# Nanobody interface review: a Bacteroidota PIN domain-containing protein

This site on a PIN domain-containing protein from Bacteroidota mixes two kinds of chemistry. Its helices expose phenylalanine, leucine and methionine beside lysine, arginine and polar amides, so a binder has to cover greasy surface while leaving the polar groups with water or a partner. The binder here is a nanobody of 118 residues. All structures and outcomes below come from computational prediction, and none is measured in an experiment.

Target sequence: MNHYFLDTNILVDFLANREPFGKFAMQILNKSLQKEWILWTSDNSILTSYYILSKEIGGSESRSKISRIIKFLEIQPTIKDHIQQALASDFKDLEDGVQHFCAASIEGIQGIITRNKKEFGLSQIPVFEPWELI

Starting nanobody: QVQLQESGGGLVQPGGSLRLSCAASGFTFNDFLLSWVRQAPGEGREWVSSIVTITDARYYADSVKGRFTIARDNVKNTLYLLMDSLKSDDTAVYYCARLDEDTREVSWGQGTQVTVSS

Predicted complex (target, then binder):
């Protein structure tokens, strides 16, 4: 059973139907839908996705879409250690750092899926673009 | 449990058009993903197109983009695939599939043959 962590941008690509990436995000999520993969994200990543999506389609619609997609995701809680490690790291974007350390804390995690592979250059676990796994 | 029946396949010359239909029967409308998948002789199944119900987004394989259109009629509980500019490479059995959001079970139709031959 493959375990992957989804970066916020994958969730937004799917929920906002962002071309050309939405197709790949759909295919990644379909692996969880068909019980082939276990897909993870963090509580912080969900909230960031909600914020971004709400600006595009409004709060009510964003809540509806997230409520449906969350059924197919495992959520790893962000804890103090994840934040402390990110703050002490050289990650330029603090949110990316927090996602990384949250993902790294998941037992059996095989990597992070993101459109922004370069932004995770400091990652201690494998990093994949969606099309590398589909 | 839903049962799916494809129709609209047949023999057509290159450049021709066909419209496939997939009628659903049974008691379910809780689909997350509605798809067309095809299988050519001696090949594995190839994804063709999907509708994501949460977003109503439509996606296409690169091999059919611009030539095929996926659509649905929620009143008739029917999924369609409009195929234009058909090529010999499109020859395959075409299956519709529906993924249930809660059970995550995929329901498959029996398939309809599309043959593009000059």
């Amino acid at each position: 059973m493959n375990h992957y962590f989804l970066d916020t941008n994958i969730l937004v690509d799917f929920l906002a139907n962002r071309e050309p990436f939405g197709k790949f995000a759909m295919q990644i999520l379909n692996k969880s839908l068909q019980k082939e993969w276990i897909l993870w994200t963090s509580d912080n990543s969900i909230l960031t996705s909600y914020y971004i999506l709400s600006k595009e389609i409004g709060g009510s619609e964003s809540r509806s879409k997230i409520s449906r997609i969350i059924k197919f995701l495992e959520i790893q809680p962000t804890i103090k250690d994840h934040i402390q490690q990110a703050l002490a790291s050289d990650f330029k974007d603090l949110e990316d750092g927090v996602q990384h350390f949250c993902a790294a804390s998941i037992e059996g995690i095989q990597g992070i899926i993101t459109r922004n592979k370069k932004e995770f250059g400091l990652s201690q676990i494998p990093v994949f673009e969606p099309w590398e796994l589909i | 449990q839903v049962q799916l029946q494809e129709s609209g396949g047949g023999l057509v010359q290159p450049g021709g058009s066909l419209r496939l239909s997939c009628a659903a029967s049974g008691f379910t409308f809780n689909d997350f993903l509605l798809s067309w998948v095809r299988q050519a002789p001696g090949e594995g199944r190839e994804w063709v197109s999907s509708i994501v119900t949460i977003t109503d987004a439509r996606y296409y394989a690169d091999s059919v983009k611009g030539r095929f259109t996926i659509a649905r009629d929620n009143v008739k509980n029917t999924l369609y695939l409009l195929m234009d500019s058909l090529k010999s490479d499109d020859t395959a059995v075409y299956y519709c599939a529906r993924l249930d959001e809660d059970t995550r079970e995929v329901s498959w139709g029996q398939g309809t043959q599309v043959t593009v031959s000059s």

Numbering is sequential along each chain and follows no antibody scheme. Each design is made from, and compared with, the parent sequence, meaning the best one so far.

## The loops around target Phe14 and Arg68

I54K + Y59W + R104M is predicted to impair binding. In the parent sequence, CDR2 Ile54 rests against target Phe14, Lys65 and Arg68, CDR2 Tyr59 hydrogen-bonds to target Asn17, and CDR3 Arg104 meets target Lys35, Lys71 and Phe72. The nanobody now sits differently: Lys54 has no stable partner, Trp59 lies by target Glu19 and Pro20, and Met104 moves to target Met26 and Asn30. Repulsion between Lys54 and the basic patch is plausible, but no change is isolated.

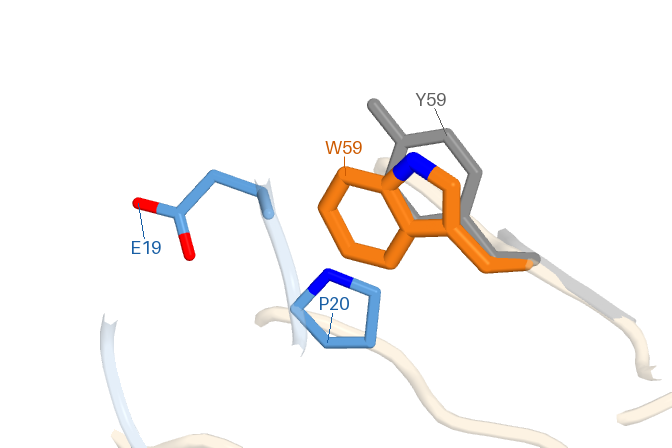
Y59W near target Glu19 and Pro20, with the old binder laid onto the new pose, the old side chain gray, the new one orange and target residues blue. Here and below, any dashes link polar atoms that lie close in one sampled model; a bond that most other predictions lack is treated as absent in the text.

F32V + T55E gives a large predicted loss. CDR1 Phe32 normally nestles among target Phe14, Leu33 and Phe72, and CDR2 Thr55 touches target Leu15. The new complex cannot be placed reliably, so lost aromatic bulk and a charge beside leucine are only candidate causes.

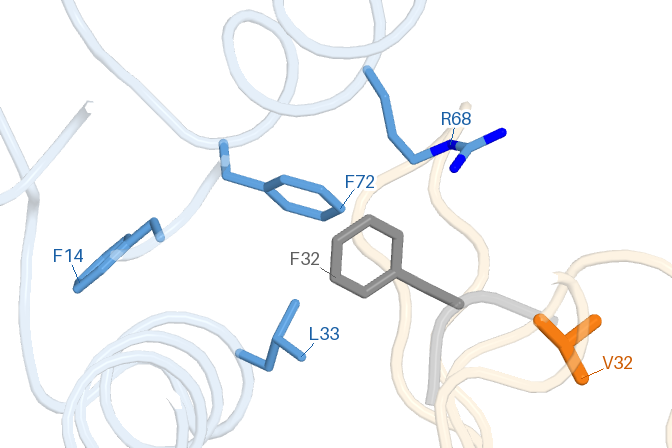
F32V with target Phe14, Leu33, Arg68 and Phe72.

E101D, in CDR3, is computed to be strongly unfavorable. Glu101 forms salt bridges with target Arg68 and Lys71 and leans on target Phe72, whereas the aspartate design has no dependable binding geometry. Since the charge is unchanged, the reach of glutamate's extra methylene probably matters.

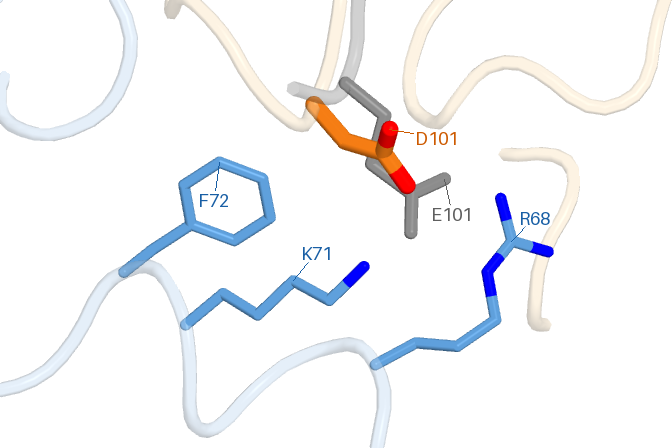
E101D with target Arg68, Lys71 and Phe72.

I54F + L99V + V106T is predicted to improve binding and becomes the parent sequence. Phe54 keeps isoleucine's partners and adds target Ile69, which binder Phe32 now also reaches. In CDR3, Val99 still touches target Leu33, and Thr106 turns simple contact with target Gln34 into a hydrogen bond. Target Arg68 trades its hydrogen bond with binder Thr53 for one with the backbone of binder Asn30. Fuller hydrophobic packing and a polar partner for glutamine may both contribute.

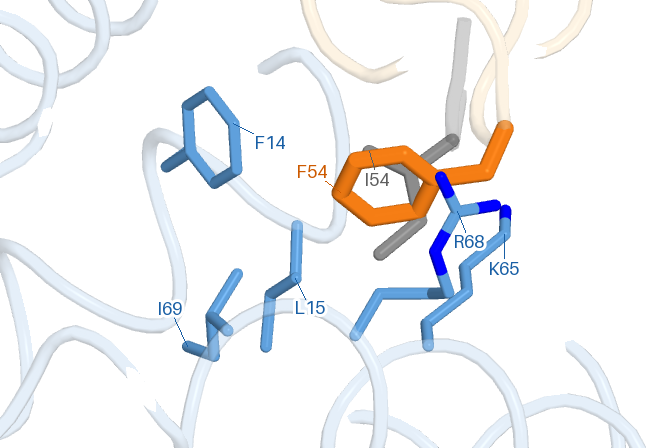
I54F with target Phe14, Leu15, Lys65, Arg68 and Ile69.

With N30Y + F54G + E101L, the predicted loss is large. In the parent sequence all three positions engage target Arg68, through a backbone hydrogen bond, ring packing and a salt bridge, respectively. No trustworthy arrangement emerges afterward, perhaps because both the ring and the acid are gone.

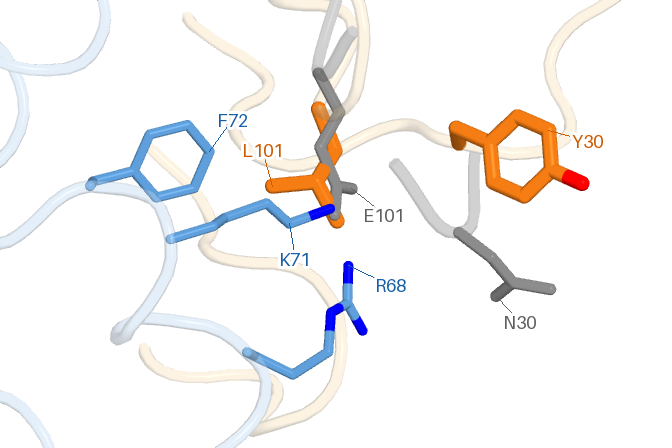
E101L and N30Y, laid onto the earlier design's pose, with target Arg68, Lys71 and Phe72.

## CDR2, from target Ile69 to the Asn17 loop

A57G + T103S is computed to be favorable, and both changes are carried forward. Gly57 only grazes target Asn17, where alanine packed, and CDR3 Ser103 lacks threonine's backbone hydrogen bond to target Lys35. However, binder Thr55 regains contact with target Leu15 and adds a backbone hydrogen bond to target Asn17. Glycine may let CDR2 settle closer, although its effect cannot be separated from serine's.

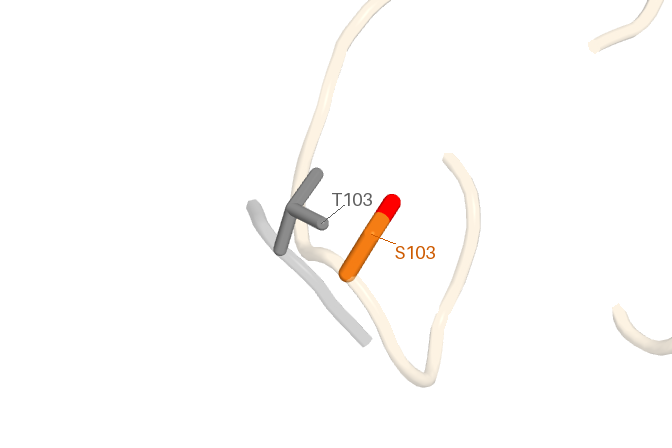
T103S, with no target residue close enough to be drawn.

F54I + D56G + E105F is predicted to impair binding severely. Ile54 falls short of target Ile69, and binder Phe32 loses that contact too. Binder position 56 skims target Asn17 either way, and position 105 has no lasting partner before or after. The contacts point toward position 54, though altered loop shapes could also matter.

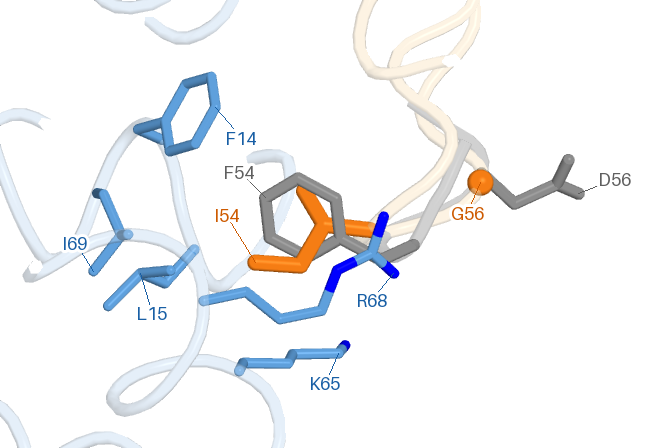
F54I and D56G with target Phe14, Asn17, Lys65, Arg68 and Ile69.

F54I + T106L brings a large predicted loss. Here Ile54 does reach target Ile69, but binder Phe32 again does not. Leu106 merely brushes target Gln34 and has no hydroxyl to keep threonine's hydrogen bond, so the cost may be shared between the two loops.

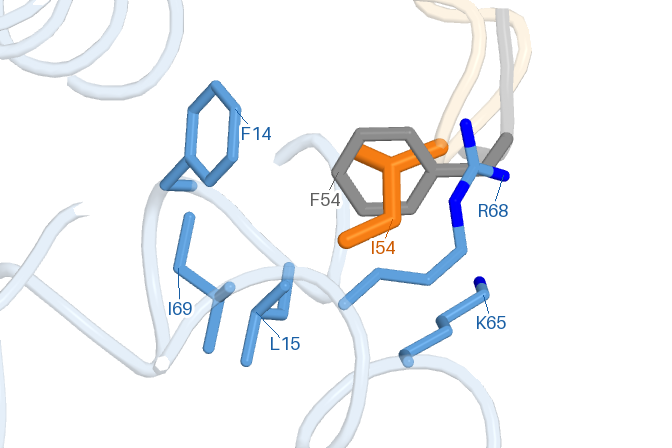
F54I with target Phe14, Leu15, Lys65, Arg68 and Ile69.

Y59R is computed to be unfavorable. Like tyrosine, Arg59 hydrogen-bonds to target Asn17 and lies along target Gly22, Lys23 and Met26. It even adds a salt bridge to target Glu19 and a hydrogen bond to the backbone of target Phe14. These contacts do not explain the loss; the cost of partly burying a flexible, charged group might.

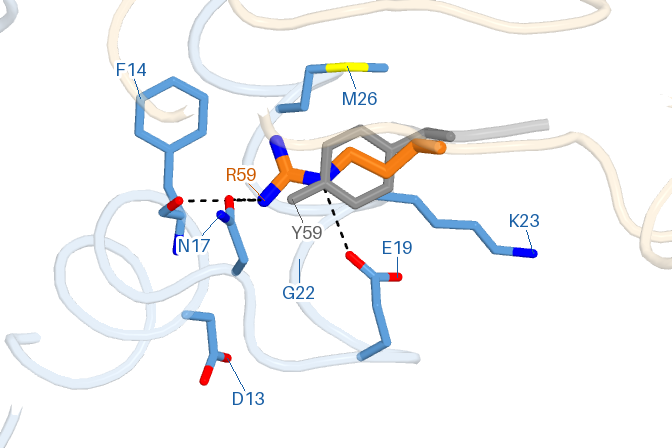
Y59R with target Phe14, Asn17, Glu19, Gly22, Lys23 and Met26.

For L33Y + G57S + Y59F, predicted binding falls sharply. CDR1 Tyr33 gives up leucine's contact with target Met26 and hydrogen-bonds to target Asn30. Phe59 keeps tyrosine's packing but cannot hydrogen-bond to target Asn17. Ser57 now presses against that asparagine, while binder Thr55 loses its hold on target Leu15 and Asn17. Any of these shifts could contribute.

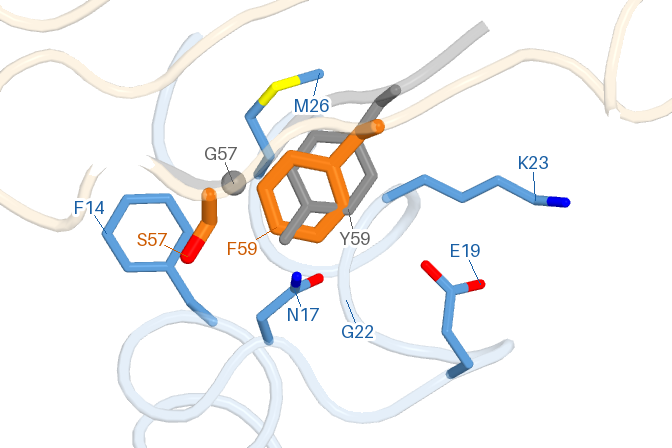
Y59F and G57S with target Asn17, Glu19, Gly22, Lys23 and Met26.

## The hydrophobic center and the CDR3 rim

F32L is predicted to impair binding. Leu32 still touches target Leu33 and Phe72 but misses target Phe14 and Ile69, and binder Val99 and Glu101 lose packing as well. This single change suggests that hydrophobicity is insufficient here, and that the ring's breadth is needed to span the patch.

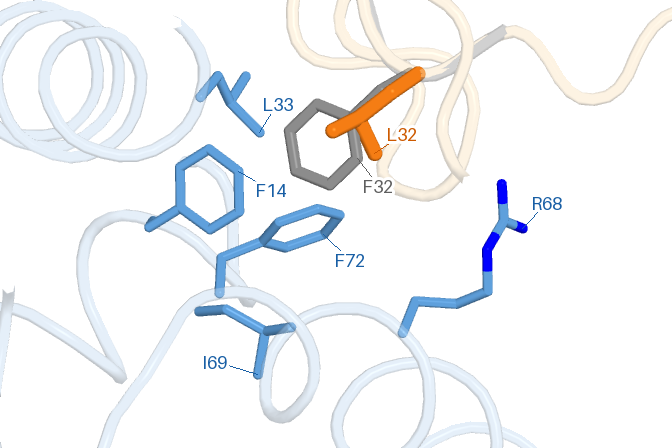
F32L with target Phe14, Leu33, Ile69 and Phe72.

F54I + S103T is a predicted loss. Ile54 retains target Phe14 and Arg68 but lets go of target Lys65 and Ile69, and binder Phe32 again parts from Ile69. Binder position 103 stays at the fringe of target Lys35, making the missing ring the likelier cause.

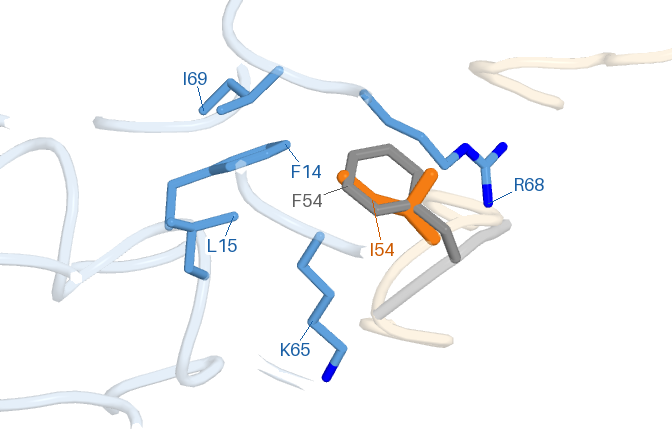
F54I with target Phe14, Leu15, Lys65, Arg68 and Ile69.

D102N leaves predicted binding about the same, and the parent sequence keeps Asp102. Its salt bridge with target Lys71 fades to a glancing contact with the neutral amide. That bridge appears dispensable, possibly because binder Glu101 pairs with the same lysine.

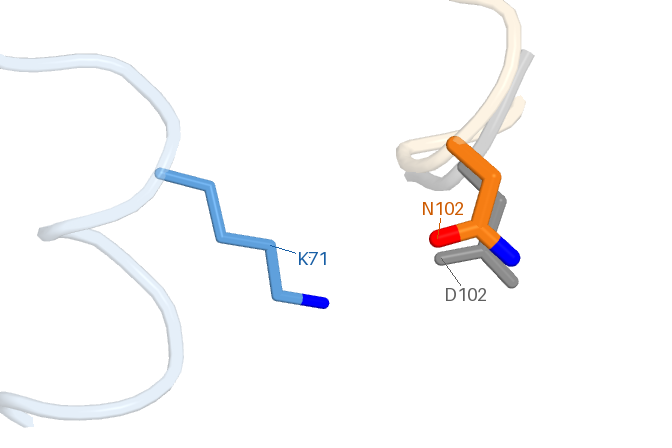
D102N with target Lys71.

G57S + V99L + T106V is computed to be strongly unfavorable. Leu99 meets target Leu33 as valine does, but Val106 cannot hydrogen-bond to target Gln34. Ser57 moves against target Asn17, and binder Thr55 again loses its backbone bond there, along with its contact to target Leu15. Weaker polar anchoring in both loops is a reasonable reading.

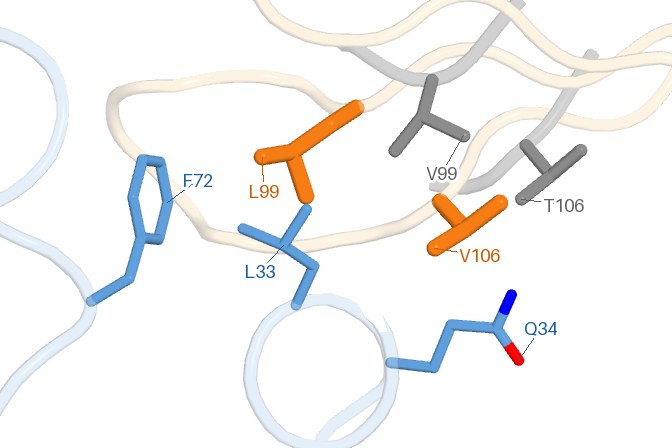
V99L and T106V with target Leu33, Gln34 and Phe72.

F54I + G57S + V99L produces a large predicted loss. Leu99 keeps target Leu33, but binder positions 54 and 32 both lose target Ile69. Ser57 hydrogen-bonds to target Asn17 while binder Thr55 loses its backbone bond to it. Even the unchanged Thr106 drops its bond to target Gln34, suggesting that small shifts travel across this interface.

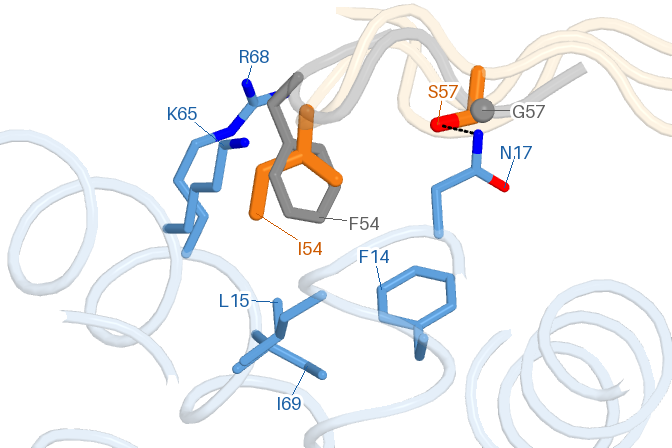
F54I and G57S with target Phe14, Asn17, Lys65, Arg68 and Ile69.

## The surface around target Lys23 and Met26

L33F + Y59I + S103Y is predicted to impair binding greatly. Phe33 leaves target Met26, and Ile59 abandons target Asn17, Gly22 and Lys23 to sit by Met26, Gln27 and Asn30. Framework Trp47 loses target Lys23 and Met26. Tyr103, unlike the marginal serine, hydrogen-bonds to target Ser32 and the backbone of target Leu33, but these additions apparently cannot offset the disruption around Met26.

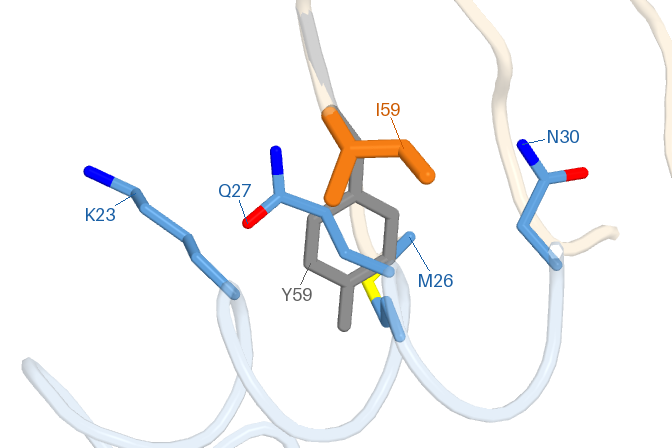
Y59I, with the old binder laid onto the new pose, beside target Lys23, Met26, Gln27 and Asn30.

Y59W is a predicted gain and is carried forward. Trp59 gives up tyrosine's hydrogen bond to target Asn17 and instead lies against Asn17 and Glu19, while still covering target Gly22, Lys23 and Met26. Binder Ser50 picks up target Met26, and framework Lys65 forms a salt bridge with target Glu19. The broader ring probably covers this surface better. The earlier predicted loss with I54K + Y59W + R104M therefore likely reflects the accompanying changes or the different parent sequence.

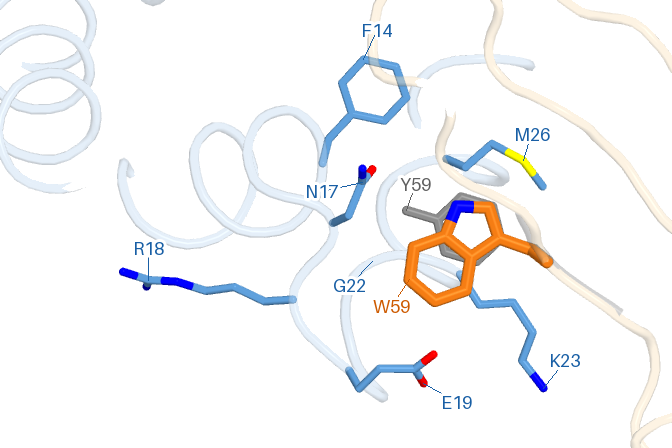
Y59W with target Asn17, Glu19, Gly22, Lys23 and Met26.

## The whole interface

The best design overall carries I54F + A57G + Y59W + L99V + T103S + V106T. Its interface is modelled with confidence, and its predicted gain over the start is large.

Final nanobody: QVQLQESGGGLVQPGGSLRLSCAASGFTFNDFLLSWVRQAPGEGREWVSSIVTFTDGRWYADSVKGRFTIARDNVKNTLYLLMDSLKSDDTAVYYCARVDEDSRETSWGQGTQVTVSS

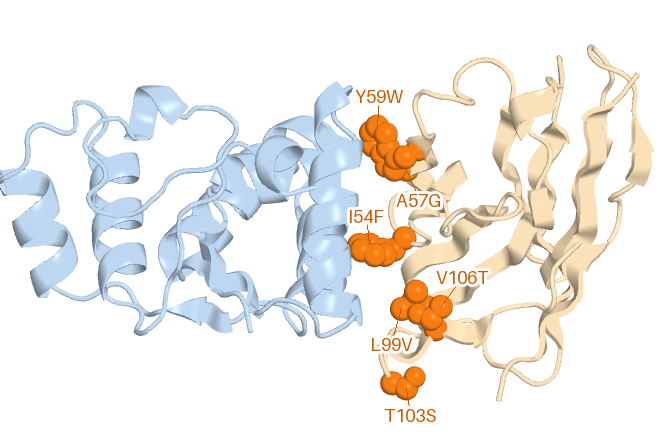
The final complex, with the target pale blue, the binder pale orange and side chains that differ from the start as orange spheres.

The predictions favor aromatic coverage: phenylalanine at binder positions 32 and 54, around target Phe14 and Ile69, and tryptophan at 59, between target Asn17 and Met26. They also favor glutamate at 101, long enough to pair with target Arg68 and Lys71, while the charge at 102 appears optional. Single changes support the conclusions at 32, 59, 101 and 102. Support for Phe54, for Gly57 beside target Asn17 and for Thr106 facing target Gln34 is consistent but comes only from combinations, and Val99 and Ser103 have no demonstrated benefit of their own.

The predictions argue against shrinking the rings at binder positions 32 and 54, shortening the acid at 101 or placing arginine at 59. Less directly, they disfavor serine at 57 and a purely hydrophobic residue at 106. An added hydrogen bond or salt bridge does not by itself ensure better predicted binding at this site.